The starting design is a 118-residue nanobody (VHH) modelled against a YraN family protein from Alicyclobacillus, of which the sequence shown may be a single domain. All structures here are computer models, and every effect on binding is predicted from the modelled interfaces rather than measured.

Target sequence: MTRQETGRIAEEFACQYLTRTLGWTVLERNWRCRVGELDIVANDRGVLVVVEVRSRSGPAFGSPAESIAGAKAHQLQRLVPFLLNYLHRTDAQPLRIDAVAVYVRFGQITSFDHIRNLGL

Starting nanobody: EVQLVESGGGLVQPGGSLRLSCTASGMIRSIIYMGWYRQAPGNQRELAATIYSDGSTYYADSVKGRFTISRDKNTVYLQMNSLKPEDTAVYYCHLLASISGELSWFYWGQGTQVTVSS

Folding the sequences together gives this model.
Amino acid sequence: MTRQETGRIAEEFACQYLTRTLGWTVLERNWRCRVGELDIVANDRGVLVVVEVRSRSGPAFGSPAESIAGAKAHQLQRLVPFLLNYLHRTDAQPLRIDAVAVYVRFGQITSFDHIRNLGL
Amino acid sequence: EVQLVESGGGLVQPGGSLRLSCTASGMIRSIIYMGWYRQAPGNQRELAATIYSDGSTYYADSVKGRFTISRDKNTVYLQMNSLKPEDTAVYYCHLLASISGELSWFYWGQGTQVTVSS
């Protein structure tokens, strides 16, 4: 399984987890602007949530939180003004950045972690 | 409660300058970024400039080189030089801030009119 296929499977799993298990509404997938891209943008009962999806195969090095926190959270924050302009959001709104780390082994999803509130 | 208070708008001739300011008040734990959007009549709102907590900035191509965003604590400024009629718009201050708990909040000012006309 290619890295592209693994990433696509992980994103689809994350999207189904967010919608079917958590009851969130997915607003955008693979959203792009001139300064970058966001994997999933969702609404959790009035909270706008940017969700970064990561897939990993084989034995993990470090925690998914450590691999996503810090610099990646800062990168994602930089896109927020563009996202809010795109969504035409003009009222005060709560916002959160989450990650979903999906573990894939032998072509199968073996587990995942949902890490809430990265680096805000 | 967080509030944004904008000032500095007005009427100016082409080639002139204006300085907008916006102060965030209330119980704010940290500011993630501040910036300015603008909306000309009949157009969609556009992001004009942003300053992030690390001091880095973004400028739209339409204002780059003429506008300078800066920040002092909870106040953001937009120095607008070499103004053109195309810069005529309502300018909105915006802010992403951590207040308390696990959430951040995005806030908007009421807008201040900038008119560039001969």

Residues are numbered sequentially along each chain, without an antibody numbering scheme. The nanobody engages two neighboring parts of the target. The first is a helical stretch from Q77 to N85, where binder Y33, Y37 and L47 gather around target P81, binder Y52 and S56 hydrogen-bond to target R78, and binder Y58 rests on target F82. The second is the strand from Q93 to I97 and the loop before it. Here CDR3 residues S104 and F106 form backbone hydrogen bonds with target L95 and Q93, while binder W105, Y107 and W108 cover the target from R89 to P94. Binder D61 adds a salt bridge to target R34.

Each variant carries one mutation and is compared with the parent sequence, meaning the best design up to that point.

## Variant 1: G101A

With G101A in CDR3, the modelled complex seems more tightly bound. The glycine has no consistent contact with the target, whereas the alanine forms a hydrogen bond to target N117 through its backbone. Nearby, binder S104 gains contact with target L120, and binder L103 loses contact with target R96. Because alanine allows fewer backbone conformations than glycine, it may steady the loop. The mutation is carried into the parent sequence.

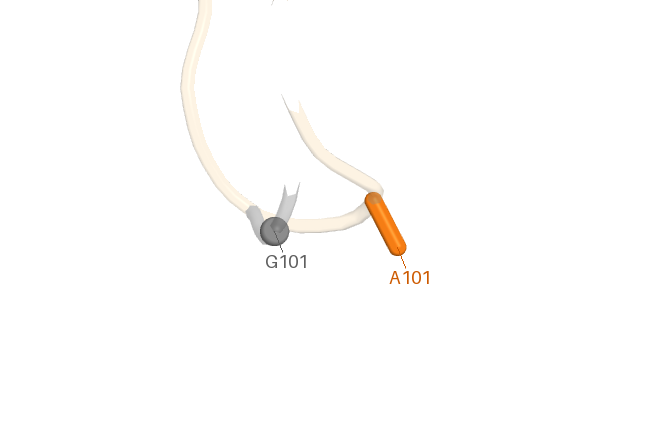
G101A, with the old binder laid onto the new pose and no target residue close enough to draw; close-ups show the old side chain in gray, the new in orange and target residues in blue. These views use one predicted model apiece and draw its polar contacts as dashes; a bond that most other predictions lack is treated as absent in the text.

## Variant 2: Y33D

Placed in the parent sequence, Y33D in CDR1 is predicted to be strongly unfavorable to binding. The tyrosine lies against V80 and P81 of the target helix, but the aspartate variant cannot be placed on the target with confidence. Both target residues are nonpolar, so a carboxylate here would probably give up water without finding a partner.

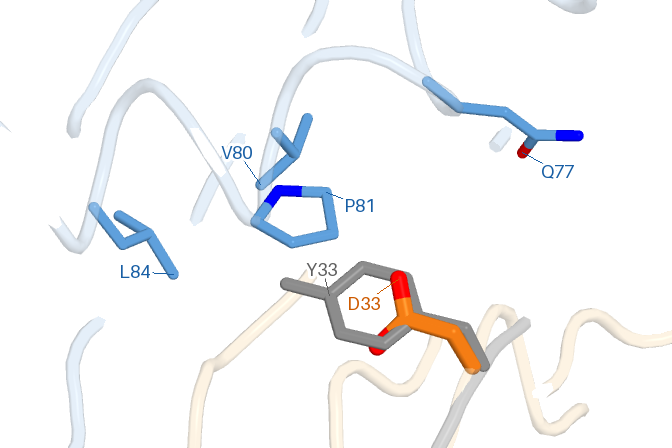
Y33D laid onto the earlier design's pose, with target Q77, V80, P81 and L84.

## Variant 3: I32N

For the CDR1 variant I32N, the prediction is a roughly equivalent binder. Isoleucine touches target Q77 and L120. Asparagine stays against Q77 and adds a hydrogen bond to it, but lets go of L120, and binder L96 loses contact with target V80. The polar gain plausibly offsets the nonpolar losses. The parent sequence keeps I32.

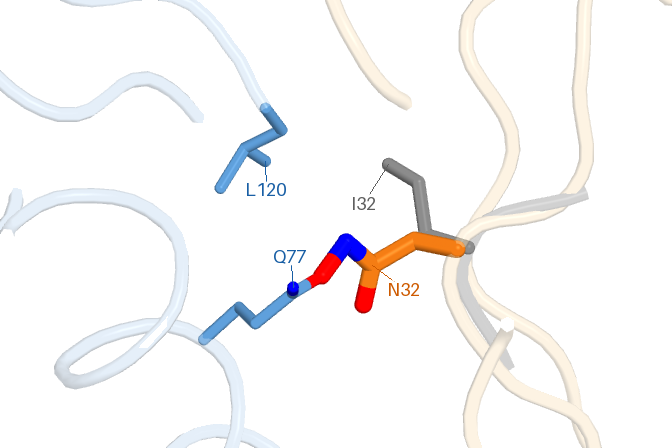
I32N with target Q77 and L120.

## Variant 4: Y33W

With Y33W, the complex is predicted to be far more loosely bound. No reliable binding arrangement emerges to replace the tyrosine's contacts with target V80 and P81. Tryptophan is uncharged and largely nonpolar, so its size is the likelier problem: the double ring may not fit against this face of the helix.

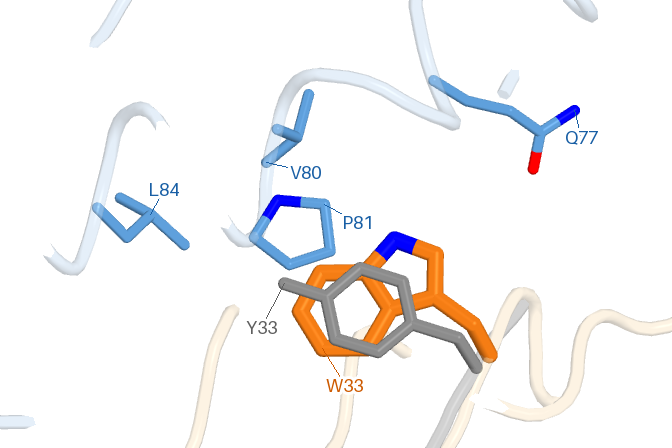
Y33W with target Q77, V80, P81 and L84.

## Variant 5: S104F

In the model, S104F in CDR3 is unfavorable to binding. Serine pairs its backbone with that of target L95 and touches target L120. Phenylalanine keeps both interactions and also lies against target Q77, L95 and I97. Meanwhile, binder I32 loses target L120, and binder A101 loses its hydrogen bond to target N117. The ring appears to find suitable neighbors, so the contacts give no clear reason for the decline.

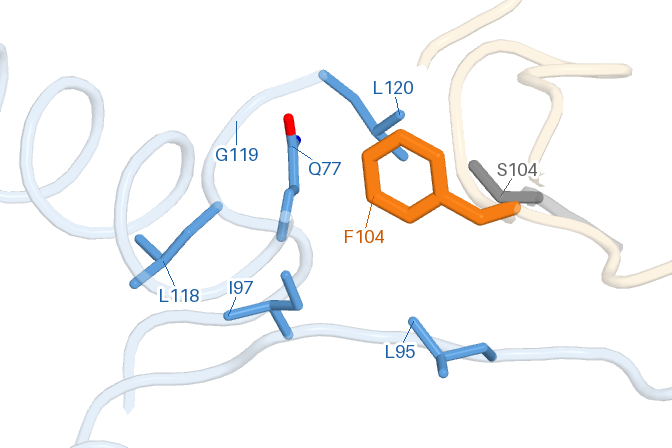
S104F with target Q77, L95, I97, L118, G119 and L120.

## Variant 6: Y33E

The computed verdict on Y33E is a severely impaired binder. The tyrosine's contacts with target V80 and P81 give way to a complex whose geometry is uncertain. Glutamate reaches one carbon farther than aspartate, but probably brings the same difficulty of a negative charge on a nonpolar patch.

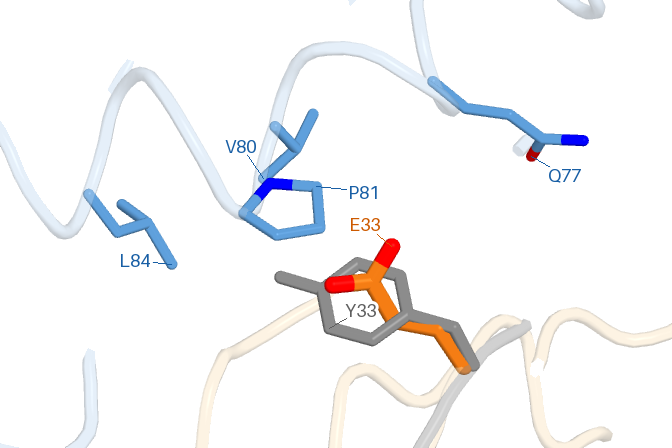
Y33E laid onto the earlier design's pose, with target Q77, V80, P81 and L84.

## Variant 7: W105Y

With W105Y in CDR3, the modelled complex seems more loosely bound. Tryptophan spans target A92, Q93 and P94, where the loop runs into the strand. Tyrosine retains Q93 and P94 but no longer reaches A92. A single ring apparently covers less of this surface than the broad indole does.

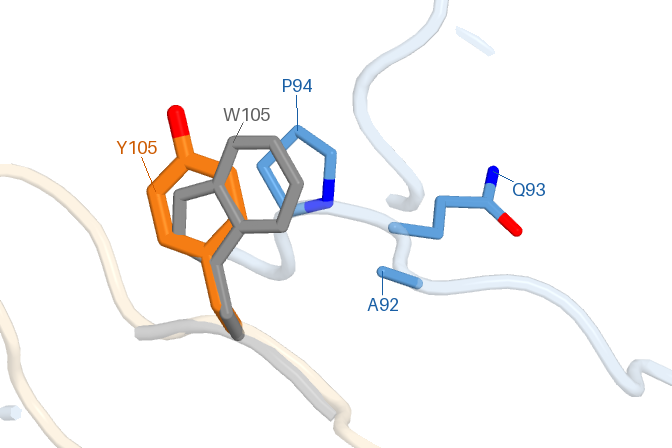
W105Y with target A92, Q93 and P94.

## Variant 8: A101Y

A101Y appears to be of little consequence for predicted binding. Alanine and tyrosine make the same hydrogen bond to target N117, through the binder's backbone, and the ring adds no contact. This suggests that the side chain has room here but little to engage. A101 stays in the parent sequence.

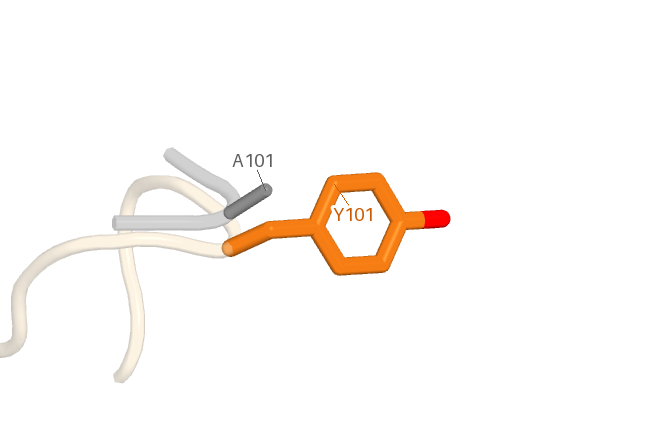
A101Y, with no target residue close enough to draw.

## Variant 9: I32L

The I32L variant is predicted to bind about as well as the parent sequence. Of isoleucine's two target partners, leucine keeps L120 and drops Q77, and binder S104 loses its own contact with L120. Since asparagine keeps the opposite partner with a similar result, neither contact seems essential by itself. The mutation is not retained.

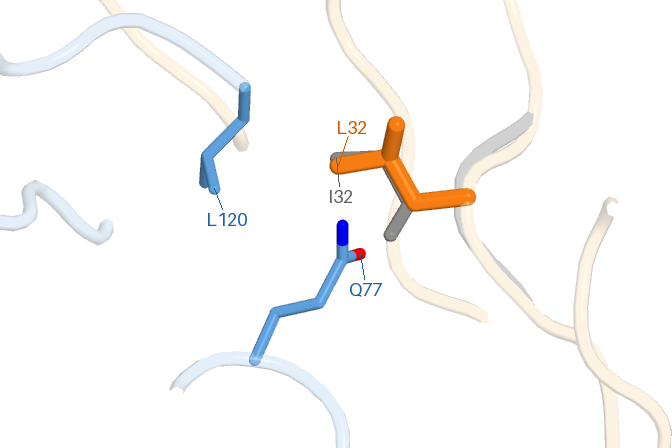
I32L with target Q77 and L120.

## Variant 10: Y33R

With Y33R, the computed complex seems much more loosely bound. The model finds no dependable placement for the variant, whereas the tyrosine sits on target V80 and P81. Charges of both signs have now fared poorly here, consistent with a nonpolar site. Arginine's length and the nearby positive charge of target R78 may add to the cost.

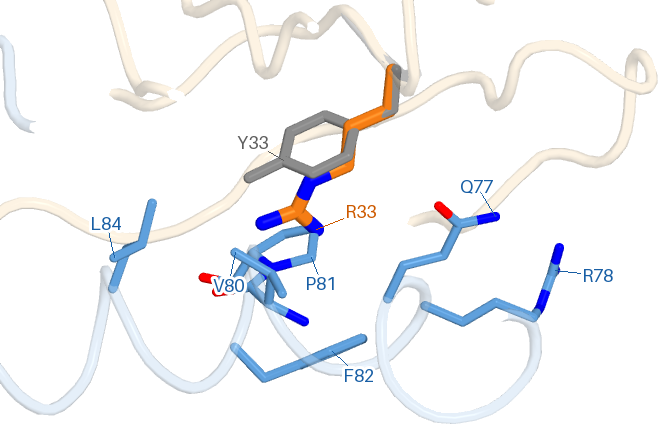
Y33R laid onto the earlier design's pose, with target Q77, R78, V80, P81, F82 and L84.

## Variant 11: Y107R

Introduced into the parent sequence, Y107R in CDR3 is predicted to be unfavorable to binding. Both tyrosine and arginine touch target A92. Elsewhere, binder L96 gains contact with target L95, and binder S104 loses target L120. These shifts do not readily explain the result, although a flexible, charged side chain may cover a small nonpolar residue less well than a ring.

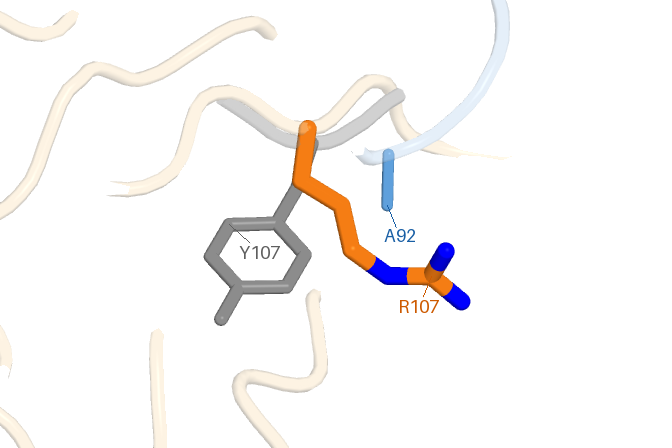
Y107R with target A92.

## Variant 12: W105Q

For W105Q, the calculation indicates a greatly impaired binder. The tryptophan's contacts with target A92, Q93 and P94 have no clear replacement, as the variant's position on the target is unresolved. Glutamine is smaller, flexible and polar, and probably cannot supply the flat surface that a ring presents to proline.

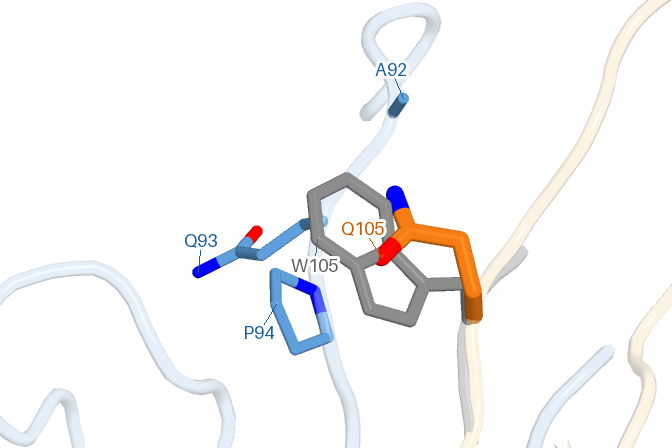
W105Q with target A92, Q93 and P94.

## Variant 13: T50S

With T50S in CDR2, the complex is predicted to be more loosely bound. Threonine only grazes target P81, and serine makes no lasting contact. Binder I32 and S104 both lose target L120, and binder F106 loses target R89. The missing methyl group may help support neighboring binder side chains, since its direct contact seems too small to account for the effect.

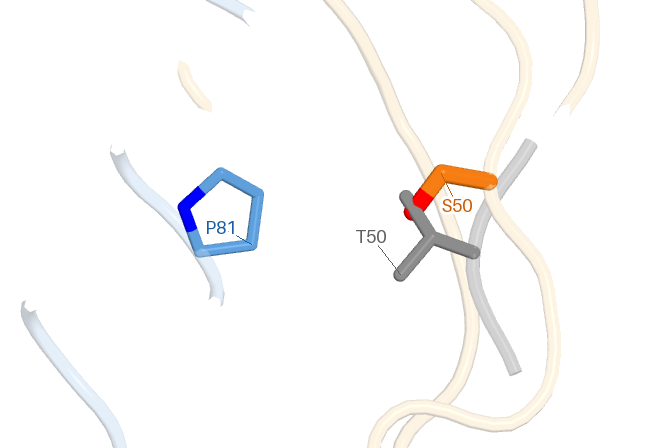
T50S with target P81.

## Variant 14: Y52Q

Y52Q in CDR2 appears highly unfavorable to binding in the model. Tyrosine hydrogen-bonds to the backbone of target R78 and lies against R78 and P81, while the glutamine variant yields no trustworthy arrangement. Glutamine can also form hydrogen bonds, so the missing feature is probably the rigid ring, which both covers the helix and positions the hydroxyl.

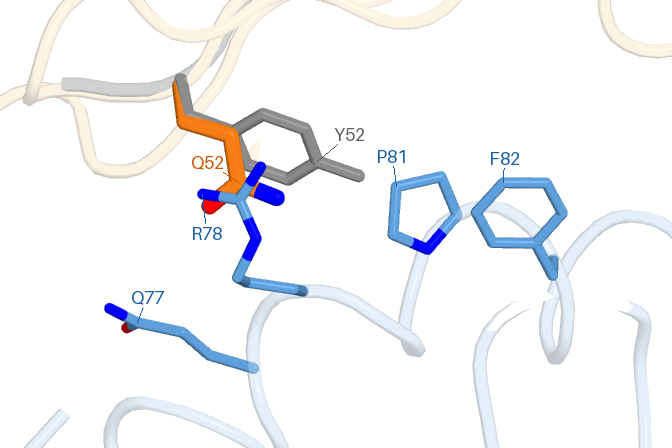
Y52Q laid onto the earlier design's pose, with target Q77, R78, P81 and F82.

## Variant 15: Y58D

The predicted verdict on Y58D in CDR2 is an impaired binder. Tyrosine rests on target F82; aspartate still touches it and adds a salt bridge to target R78. Binder D54 and Y59 gain hydrogen bonds to target H74 and R34, respectively, while binder S56 loses its bond to R78 and binder S104 loses target L120. The new polar interactions, which must compete with water, may not repay the loss of ring-to-ring contact.

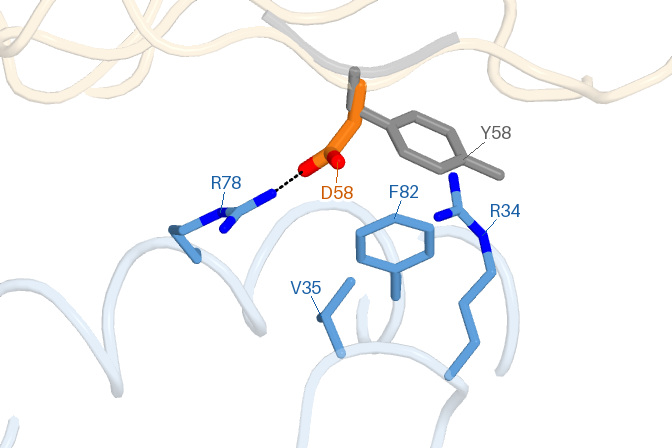
Y58D with target R34, V35, R78 and F82.

## Variant 16: W105T

With W105T, the modelled complex seems far more loosely bound. The variant cannot be reliably positioned, and short, branched threonine is unlikely to span target A92, Q93 and P94 as tryptophan does. Taken with tyrosine and glutamine, this suggests that a smaller ring is costly here and having no ring is much more so.

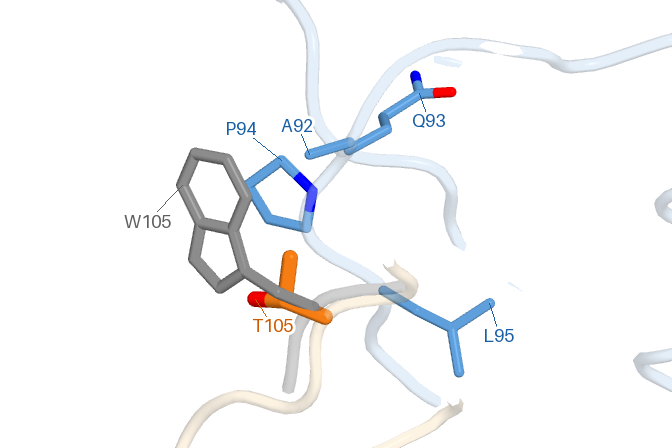
W105T with target A92, Q93, P94 and L95.

## Variant 17: Y107F

In the parent sequence, Y107F has little computed effect on binding. Phenylalanine keeps the tyrosine's contact with target A92, while binder L103 regains target R96 and binder S104 loses target L120. The hydroxyl therefore seems dispensable, and the comparison with arginine points to the ring as the useful part. Y107 is kept.

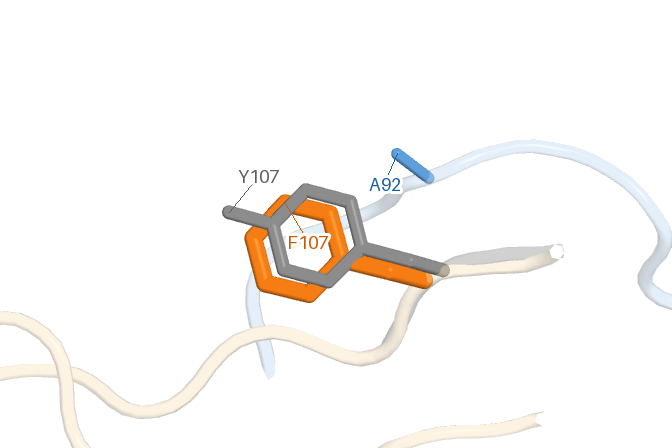
Y107F with target A92.

## Variant 18: S104R

For S104R, the prediction is an improved binder. Arginine preserves serine's backbone pairing with target L95 and its contact with target L120. It also lies along target L95 and I97, and hydrogen-bonds to target Q77 and the backbone of target L118. Binder L96 gains contact with target L95.

As with phenylalanine, binder I32 loses target L120 and binder A101 loses its bond to target N117, so those losses cannot explain the opposite outcomes. The likely difference is that arginine covers the nonpolar residues with its stem and also satisfies polar groups with its tip. The mutation joins G101A in the parent sequence.

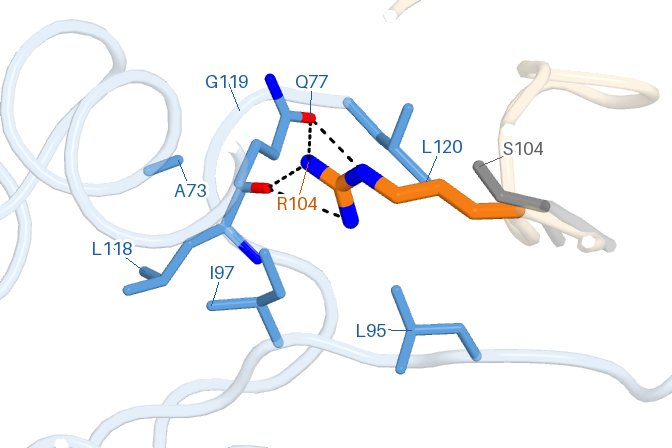
S104R with target A73, Q77, L95, I97, L118, G119 and L120.

## Variant 19: Y33L

With Y33L, the complex is predicted to be far more tightly bound. Leucine keeps the tyrosine's contact with target P81 but not with V80. Binder H94 now also reaches P81, and binder Y58 gains target V35. The backbone hydrogen bond to target N85 passes from binder L47 to binder R45, while binder Q44 and R45 lose target H88 and T90, respectively.

A compact nonpolar side chain may let the nanobody settle more closely around the helix, which would fit the poor results with tryptophan and the charged residues. Because this parent sequence includes R104, the size of the gain without it is unknown. The mutation is retained.

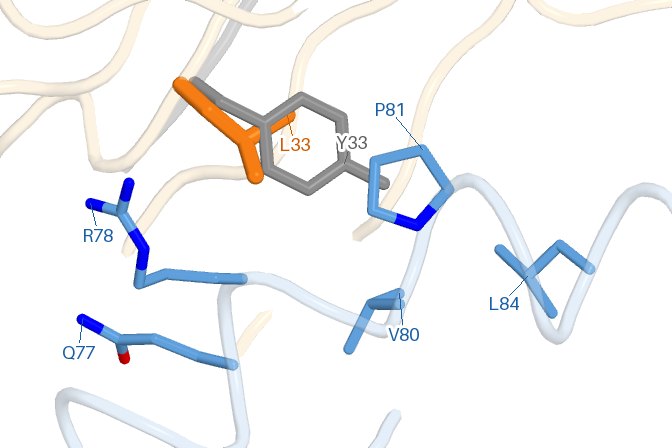
Y33L with target Q77, R78, V80, P81 and L84.

## The resulting design and the target's preferences

The best design overall carries Y33L, G101A and S104R. It is predicted to bind far better than the starting design, and its interface is modelled with confidence.

Final nanobody: EVQLVESGGGLVQPGGSLRLSCTASGMIRSIILMGWYRQAPGNQRELAATIYSDGSTYYADSVKGRFTISRDKNTVYLQMNSLKPEDTAVYYCHLLASISAELRWFYWGQGTQVTVSS

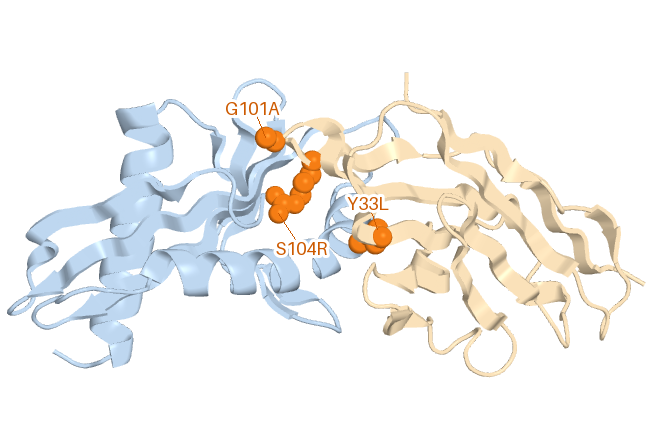
The whole final complex, with the target in pale blue, the binder in pale orange and the side chains that differ from the start as orange spheres.

On the target helix, the predictions favor close nonpolar coverage of P81 and F82. Binder position 33 does best with compact leucine, position 52 favors tyrosine against target R78, and position 58 favors tyrosine on target F82. Threonine is preferred to serine at position 50. Binder Y37, L47 and H94 complete the surroundings of P81, though they were not varied.

Along the target strand, the models favor backbone pairing from binder positions 104 and 106, with tryptophan at 105 over target A92 to P94 and an aromatic ring at 107. Position 104 does best with arginine, whose long stem and polar tip suit the mixed site around target Q77, L95, I97 and L118. Alanine or tyrosine is favored over glycine at 101, and position 32 tolerates isoleucine, leucine or asparagine.

The predictions argue against charge or extra bulk at binder position 33, against replacing the rings at 52, 58 and 107 with the polar or charged residues tried, and against shrinking W105. They also caution against choosing a side chain merely because it adds contacts, as both phenylalanine at 104 and aspartate at 58 do while weakening predicted binding.